# Minibinder variants against a Uma2 family endonuclease

The target is a Uma2 family endonuclease (restriction endonuclease fold) from Chitinophagaceae.

Target sequence: MSVLMKKPETLVDVYRLLPEGTPIQVINNQFYMSPSPAFAHFSIAKTIFLQLNEVVTANNLGEAIYAPVDVYLGDKNAVQPDVFFISNANKHFIENDGVYGAPDIIVEILSPSNKNTDLIKKKAIYEQFGVQEYFIVEPADKSVLSYYLKDGKYAEPKKQKAKLTSKLLRKTFSF

Starting binder sequence: MTTILRVPLRQARRALVELTDKGFEVVALERDEDGLLHLHLESPEGKRVIVLLTEDDDLDTAEAEIIIIN

Backbone model:
Amino acid sequence: MSVLMKKPETLVDVYRLLPEGTPIQVINNQFYMSPSPAFAHFSIAKTIFLQLNEVVTANNLGEAIYAPVDVYLGDKNAVQPDVFFISNANKHFIENDGVYGAPDIIVEILSPSNKNTDLIKKKAIYEQFGVQEYFIVEPADKSVLSYYLKDGKYAEPKKQKAKLTSKLLRKTFSF
Amino acid sequence: MTTILRVPLRQARRALVELTDKGFEVVALERDEDGLLHLHLESPEGKRVIVLLTEDDDLDTAEAEIIIIN
């Protein structure tokens, strides 16, 4: 016996009803496959997360988090950033089933199984919703594009290799 | 008139992404007694597709169904 549900208003509404762990994200009310990361991706993510978590925990700054945790940005976006930080001021975004609001820092690590343009679309929504610092890591050569929000906009990114610098935390993380 | 495709779960989830990218709209959802989610999609031209999804984590060995109407 089936239970008929109301027509969804957004694809986020559909996503919330999909089985837990479904490798799909929603960006501007469109579905995209979440990438299947390689070992190098996991290794870099772990190294960045451990350093971030050490600083955040030692100084009681908030929560350091890693995928797969759902982050909802408005009613049309549901993403699972690889590594992110939520400050104490924004801790109220954290709920049992996900994060409802913009993290202060997001790190995304590129995957060969996905289109680079998906991360460009994520740049636009992170800028729109006020993510203060956004880092894009290419695992192949460890290059980093670093975006810092100023007056609601990301300017030209800072470029680094094998490290990323957080102005909010006044720390450089190496990998 | 009705085609039933039994595919690996990964392919069914990819099909859902492709259908919505091509303008199919989710017009209904149903959960059956076994816990399977039935997603009813419709194209702007009225073509109907039903995607059945399971909670199985094995994307390459678990099977799902895609039902194409017309």

Every structure and binding effect described here is a computational prediction, not a measurement.

## 1. T54P

T54P is computed to be strongly favorable relative to the starting design. In this binder loop, threonine and proline alike only graze target Pro19. The new contacts appear elsewhere: binder Leu37 meets target Met5, and binder Asp57 settles against target Pro19. Proline restricts backbone rotation, so it may help by holding the loop in a suitable shape. This variant becomes the template, the design on which further mutations are made and against which they are judged.

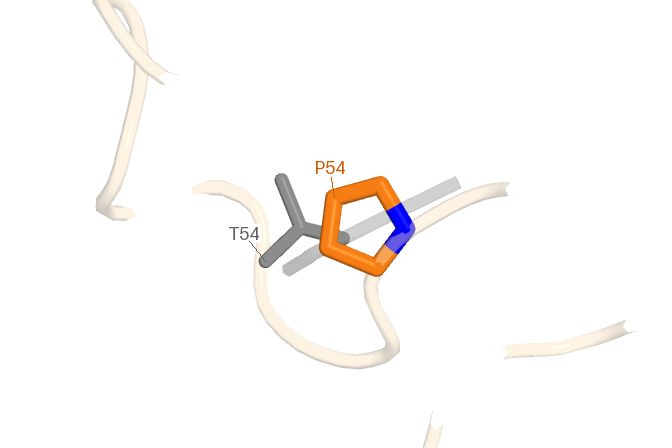
Close-up of T54P, with the old side chain gray and the new one orange; target residues, blue in close-ups, are too distant to be drawn here. Dashes in these pictures mark polar contacts in a single prediction; only those that persist from model to model count as bonds in the text.

## 2. D56N

D56N is computed to be neutral. Aspartate at this binder loop position lies at the edge of target Pro19, and asparagine makes the same faint contact. Removing the negative charge while preserving the shape seems to matter little at such a peripheral site. The template keeps Asp56.

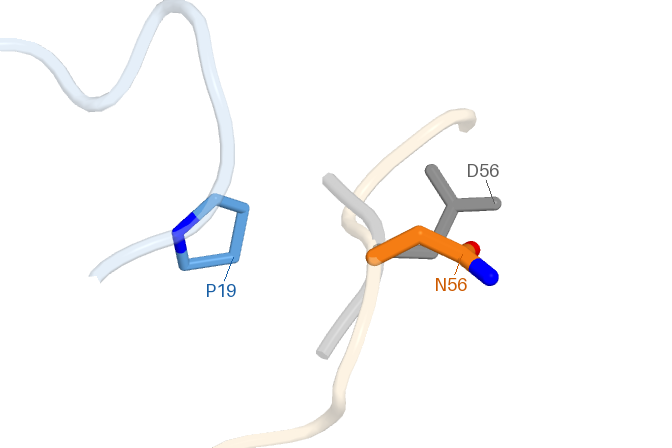
Close-up of D56N with target Pro19.

## 3. D21Q

The computed effect of D21Q is favorable. Asp21, in the binder's first helix, hardly reaches target Gln30. Glutamine lies against that residue, hydrogen bonds to it through its own backbone, and also bonds to the backbone of target Phe31. Neighboring binder Thr20 gains hydrogen bonding to Gln30 as well.

A longer, uncharged amide can donate hydrogen bonds where a carboxylate cannot. The benefit could come from these new bonds, from losing the charge, or from both. Gln21 joins the template.

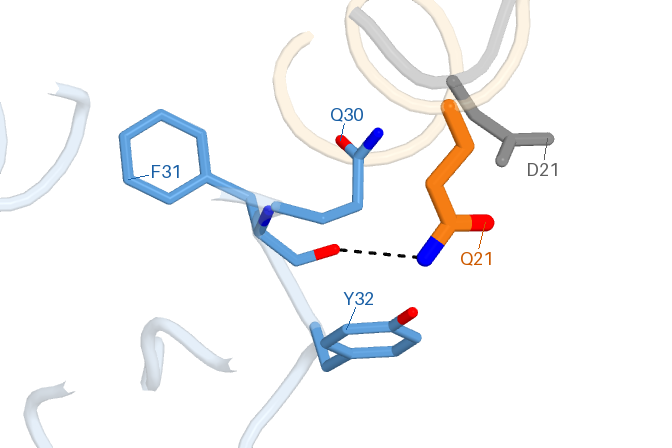
Close-up of D21Q with target Gln30, Phe31 and Tyr32.

## 4. L16W

For L16W, the computed outcome is essentially unchanged. Leu16 in the first helix rests against target Phe31, and the larger tryptophan extends to target Leu18 and Ile24 too. The binder's second strand also gains backbone hydrogen bonds to target Leu4 and Lys7.

However, binder Arg13 loses target Thr22, binder Leu29 loses its packing with target Met5, and the backbone of binder Gln21 no longer bonds to target Gln30. The bulky ring appears to trade some contacts for others. Leu16 stays.

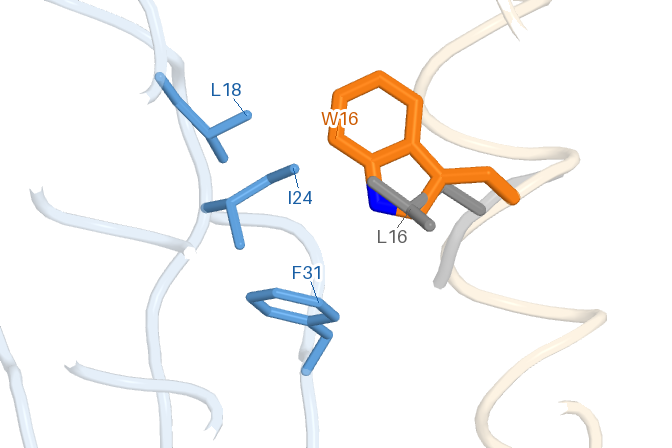
Close-up of L16W with target Leu18, Ile24 and Phe31.

## 5. L53F

L53F is computed to be neither favorable nor unfavorable. Leucine in this binder loop just brushes target Leu18, whereas phenylalanine lies against both Leu18 and Pro19. Binder Leu16 and Leu37 also reach target Leu18, and binder Leu39 meets target Val14. The contacts do not explain why this extra hydrophobic packing brings no benefit. The mutation is not carried forward.

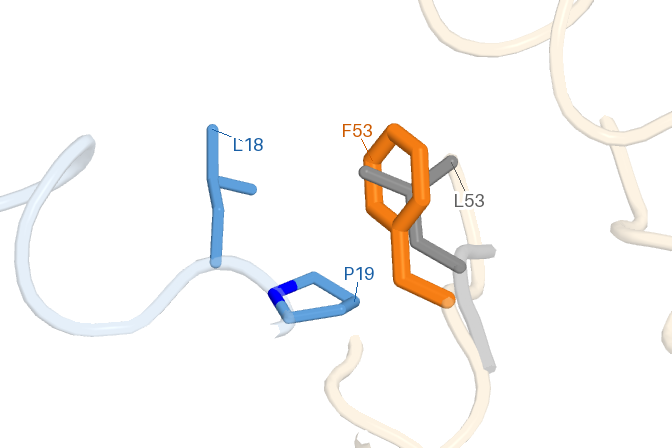
Close-up of L53F with target Leu18 and Pro19.

## 6. V17L+L37F

V17L+L37F is computed to be strongly unfavorable. In the template, Val17 of the first helix nestles among target Ile24, Phe31, Tyr32 and Met33, while Leu37 of the third strand contacts target Leu17. The variant cannot be placed reliably on the target, so its contacts are unknown.

Both mutations preserve hydrophobicity but add bulk and change shape, which suggests that at least one site has little room to spare. Neither is tested alone, so the loss cannot be assigned to one of them. The template retains Val17 and Leu37.

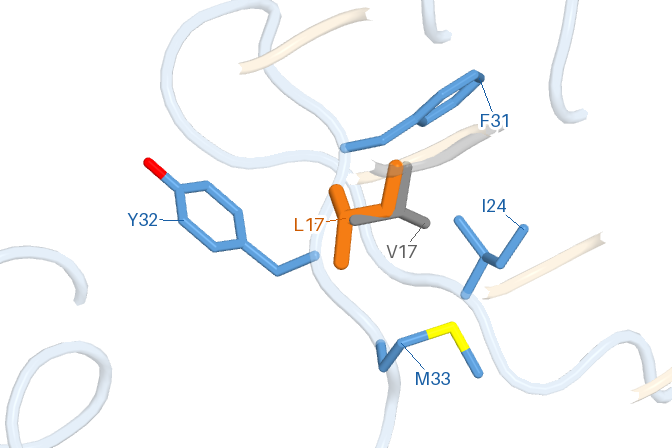
Close-up of V17L, with the variant laid onto the earlier design's pose, showing target Ile24, Phe31, Tyr32 and Met33.

## 7. Q21Y+D32L

Together, Q21Y+D32L are computed to be neutral. Tyrosine gives up the hydrogen bonds of binder Gln21 and only skims target Gln30. On the second strand, Leu32 makes fuller contact with target Met1 than aspartate does. That strand also gains backbone bonds to target Leu4 and Lys7, but loses packing against target Pro8.

The two mutations may offset each other, or position 21 may mainly benefit from being uncharged. This variant cannot distinguish those readings, and neither mutation is kept.

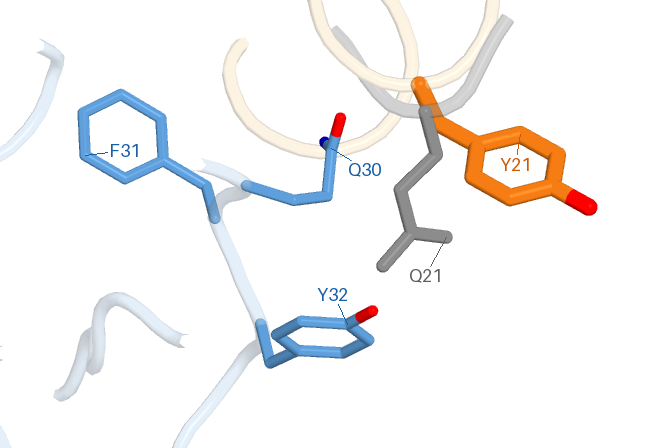
Close-up of Q21Y with target Gln30, Phe31 and Tyr32.

## 8. D57N

D57N makes no appreciable computed difference. Asp57 in the binder loop has only glancing contact with target Pro19 and Thr22. Asparagine sits against Pro19 and hydrogen bonds to Thr22 and to the target backbone at Pro19 and Glu20. Polar groups must give up water to form such bonds, which may cancel their value here. The template is unchanged.

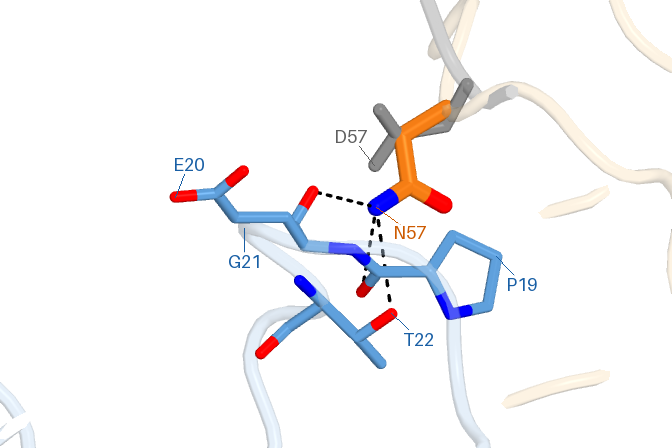
Close-up of D57N with target Pro19, Glu20, Gly21 and Thr22.

## 9. E55H

The E55H variant is computed to be on a par with the template. Glutamate and histidine both remain at the fringe of target Pro19. Nearby, binder Asp56 gains contact with Pro19 and a bond to the backbone of target Glu20, while binder Leu16 reaches target Leu18. As with D57N, extra hydrogen bonding from this loop seems to be worth little. Glu55 remains.

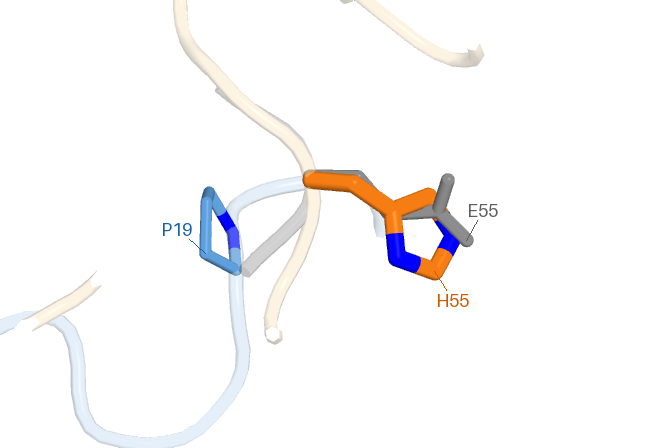
Close-up of E55H with target Pro19.

## 10. R13F

R13F is computed to be favorable. Arg13, in the first helix, lies along target Thr22, Pro23 and Ile24. Phenylalanine keeps those contacts and adds target Pro19, while binder Leu59 comes to rest against target Pro23.

This patch is largely nonpolar, and arginine forms no salt bridge there. An uncharged side chain plausibly covers it without the cost of partly burying a charge. Phe13 enters the template.

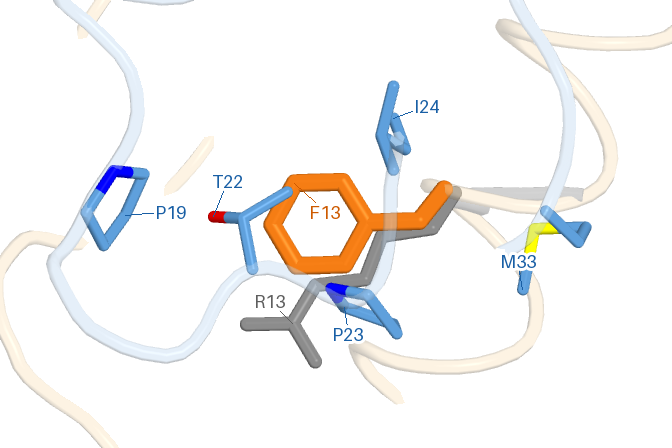
Close-up of R13F with target Pro19, Thr22, Pro23, Ile24 and Met33.

## 11. L39I

A neutral effect is computed for L39I. On the binder's third strand, either isomer makes only marginal contact with target Val14 and Leu18. Binder Leu16 picks up Leu18, and binder Leu59 shifts from target Pro23 to Gly21. Moving the side chain's branch point apparently does little to close the gap to the target. Leu39 is retained.

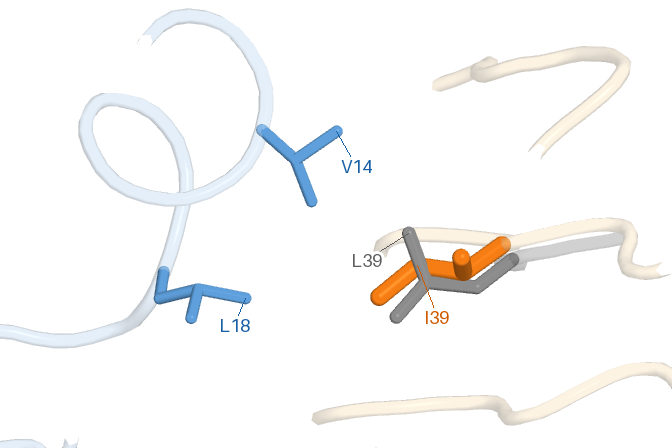
Close-up of L39I with target Val14 and Leu18.

## 12. V26Y

V26Y is computed to be unfavorable. Val26 on the second strand fits against target Pro8 and Val14. Tyrosine keeps both and stretches to target Leu11 and Phe31, but its surroundings suffer. Binder Leu16 loses target Phe31, binder Thr20 loses a hydrogen bond to target Gln30, and binder Leu29 loses target Leu17.

The ring probably acts as a wedge, enlarging its own footprint while disturbing the fit of both helix and strand. The template keeps the compact valine.

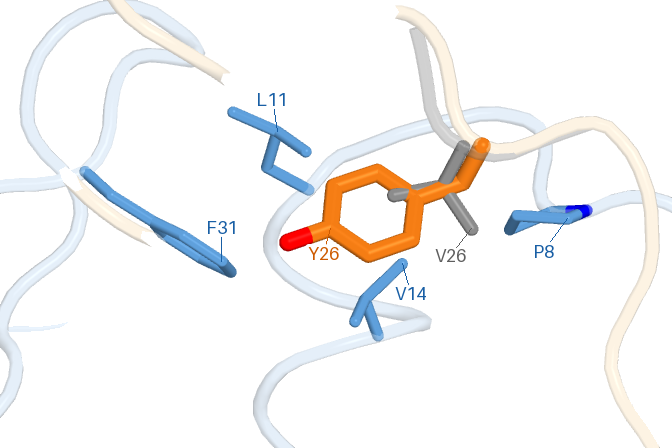
Close-up of V26Y with target Pro8, Leu11, Val14 and Phe31.

## 13. L53N+D57T

The combination L53N+D57T is computed to be favorable. Both binder loop positions remain peripheral. Position 53 exchanges a light touch on target Leu18 for one on Pro19, and Thr57 grazes target Glu20 where the template's aspartate has no consistent contact.

Elsewhere, binder Phe13 gains target Leu18 and binder Leu52 gains target Pro19. Binder Thr20 and Leu29 lose target Leu11 and Leu17, respectively, and the backbone bond from binder Gln21 to target Gln30 disappears. These mixed changes offer no clear explanation, and neither mutation can be credited alone. Both pass into the template.

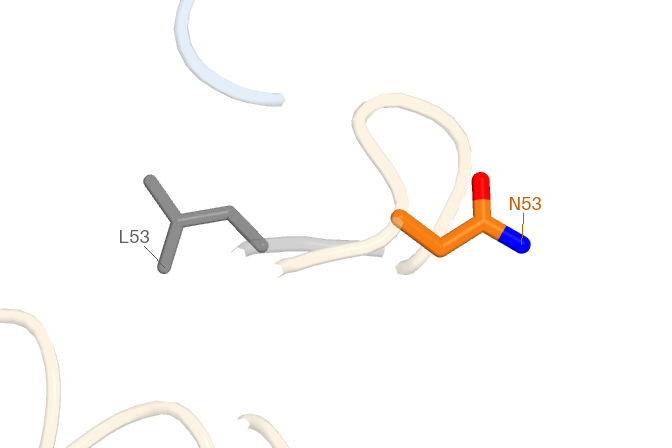
Close-up of L53N, with the old binder laid onto the new pose and no target residue near enough to be drawn.

## 14. F13S

F13S is computed to be neutral. Binder Phe13 spans target Leu18, Pro19, Thr22, Pro23 and Ile24, whereas serine retains only Ile24. Binder Leu59 also loses target Pro23.

That a small polar residue does about as well as the ring suggests that R13F helps mainly by removing arginine, although the binder loop has also changed since that comparison. Phe13 stays in the template.

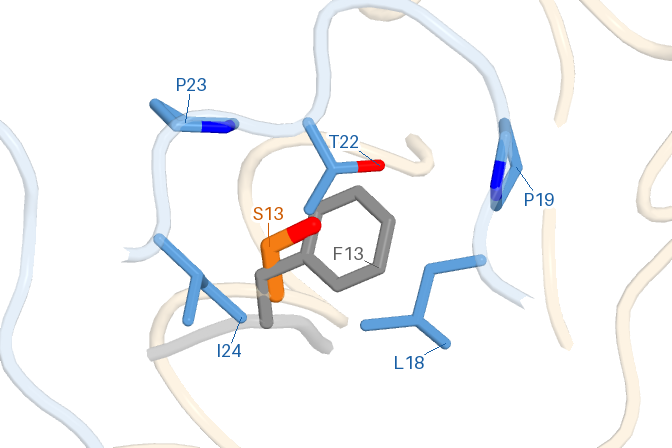
Close-up of F13S with target Leu18, Pro19, Thr22, Pro23 and Ile24.

## 15. F13L+D56T

With F13L+D56T, the computed result is about level with the template. Binder Leu13 covers less than phenylalanine does, keeping target Thr22 and Ile24. Binder Thr56 sits more fully against target Pro19 than aspartate does, and binder Leu59 moves from target Pro23 to Pro19 and Gly21.

Compensation between the mutations is possible, but the result also fits a position 13 that accepts uncharged residues of varied size. Neither mutation is adopted.

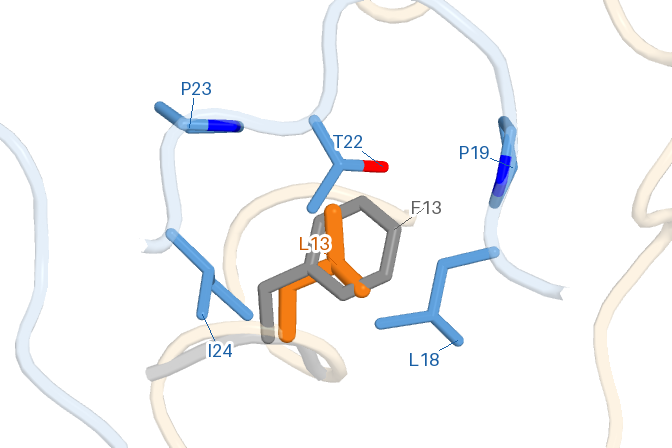
Close-up of F13L with target Leu18, Pro19, Thr22, Pro23 and Ile24.

## 16. E25P+E33M

E25P+E33M is computed to have little net effect. Proline on the second strand removes the salt bridge between binder Glu25 and target Lys7 and makes no lasting contact of its own. In the loop after that strand, Met33 lies against target Met1 as glutamate does, with the hydrogen bond now running between the two backbones. The salt bridge may be dispensable, or methionine may make up for it. The template keeps both glutamates.

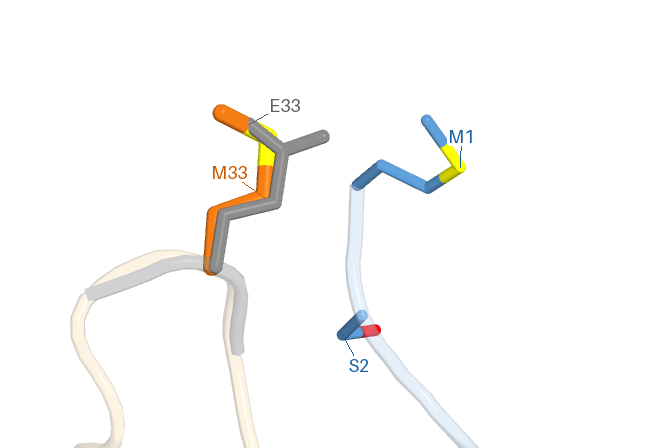
Close-up of E33M with target Met1 and Ser2.

## The final design

The best design overall is variant 13, which carries R13F+D21Q+L53N+T54P+D57T. It is computed to be strongly favorable relative to the start, and its interface is predicted with confidence.

Final binder sequence: MTTILRVPLRQAFRALVELTQKGFEVVALERDEDGLLHLHLESPEGKRVIVLNPEDTDLDTAEAEIIIIN

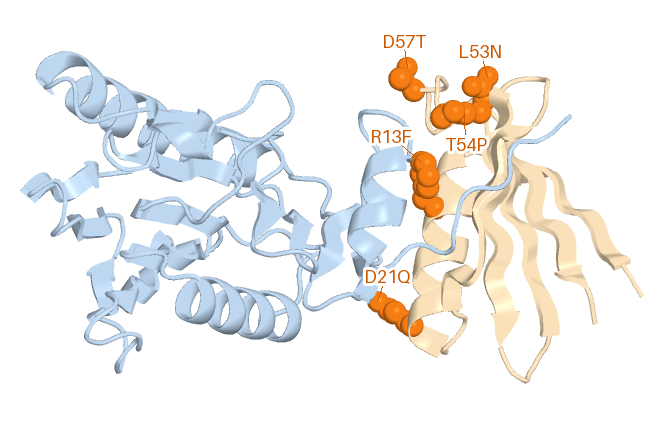
The whole final complex, with the target pale blue, the binder pale orange and the side chains that differ from the start as orange spheres.

## What this target wants from a binder

The predictions favor a binder helix that covers the target's hydrophobic surface around Ile24, Phe31, Tyr32 and Met33. Compact binder Val17 sits at its center, with Leu16 and Thr20 against target Phe31 and binder Arg14 against target Met33. Binder position 13 does better with phenylalanine than arginine, but an uncharged residue as small as serine appears sufficient. At position 21, glutamine, a neutral hydrogen bond donor, is preferred to aspartate.

The binder's second strand supplies the other main part of the modelled interface. Its Leu29 and Arg31 pair through their backbones with target Met5 and Val3, and position 26 suits a small hydrophobic side chain against target Pro8 and Val14. Binder Leu37, Leu52 and Leu59 add nonpolar contacts with target Leu17, Pro19 and Pro23, respectively. In the binder loop near target Pro19, the predictions favor Pro54 and the pairing of Asn53 with Thr57, although these residues scarcely contact the target.

The predictions argue against tyrosine at binder position 26, enlarging positions 17 and 37 together, and restoring the charged Arg13 or Asp21. Extra contact alone is a poor guide: larger rings at 16 or 53 and added hydrogen bonds from the loop leave predicted binding about where it was.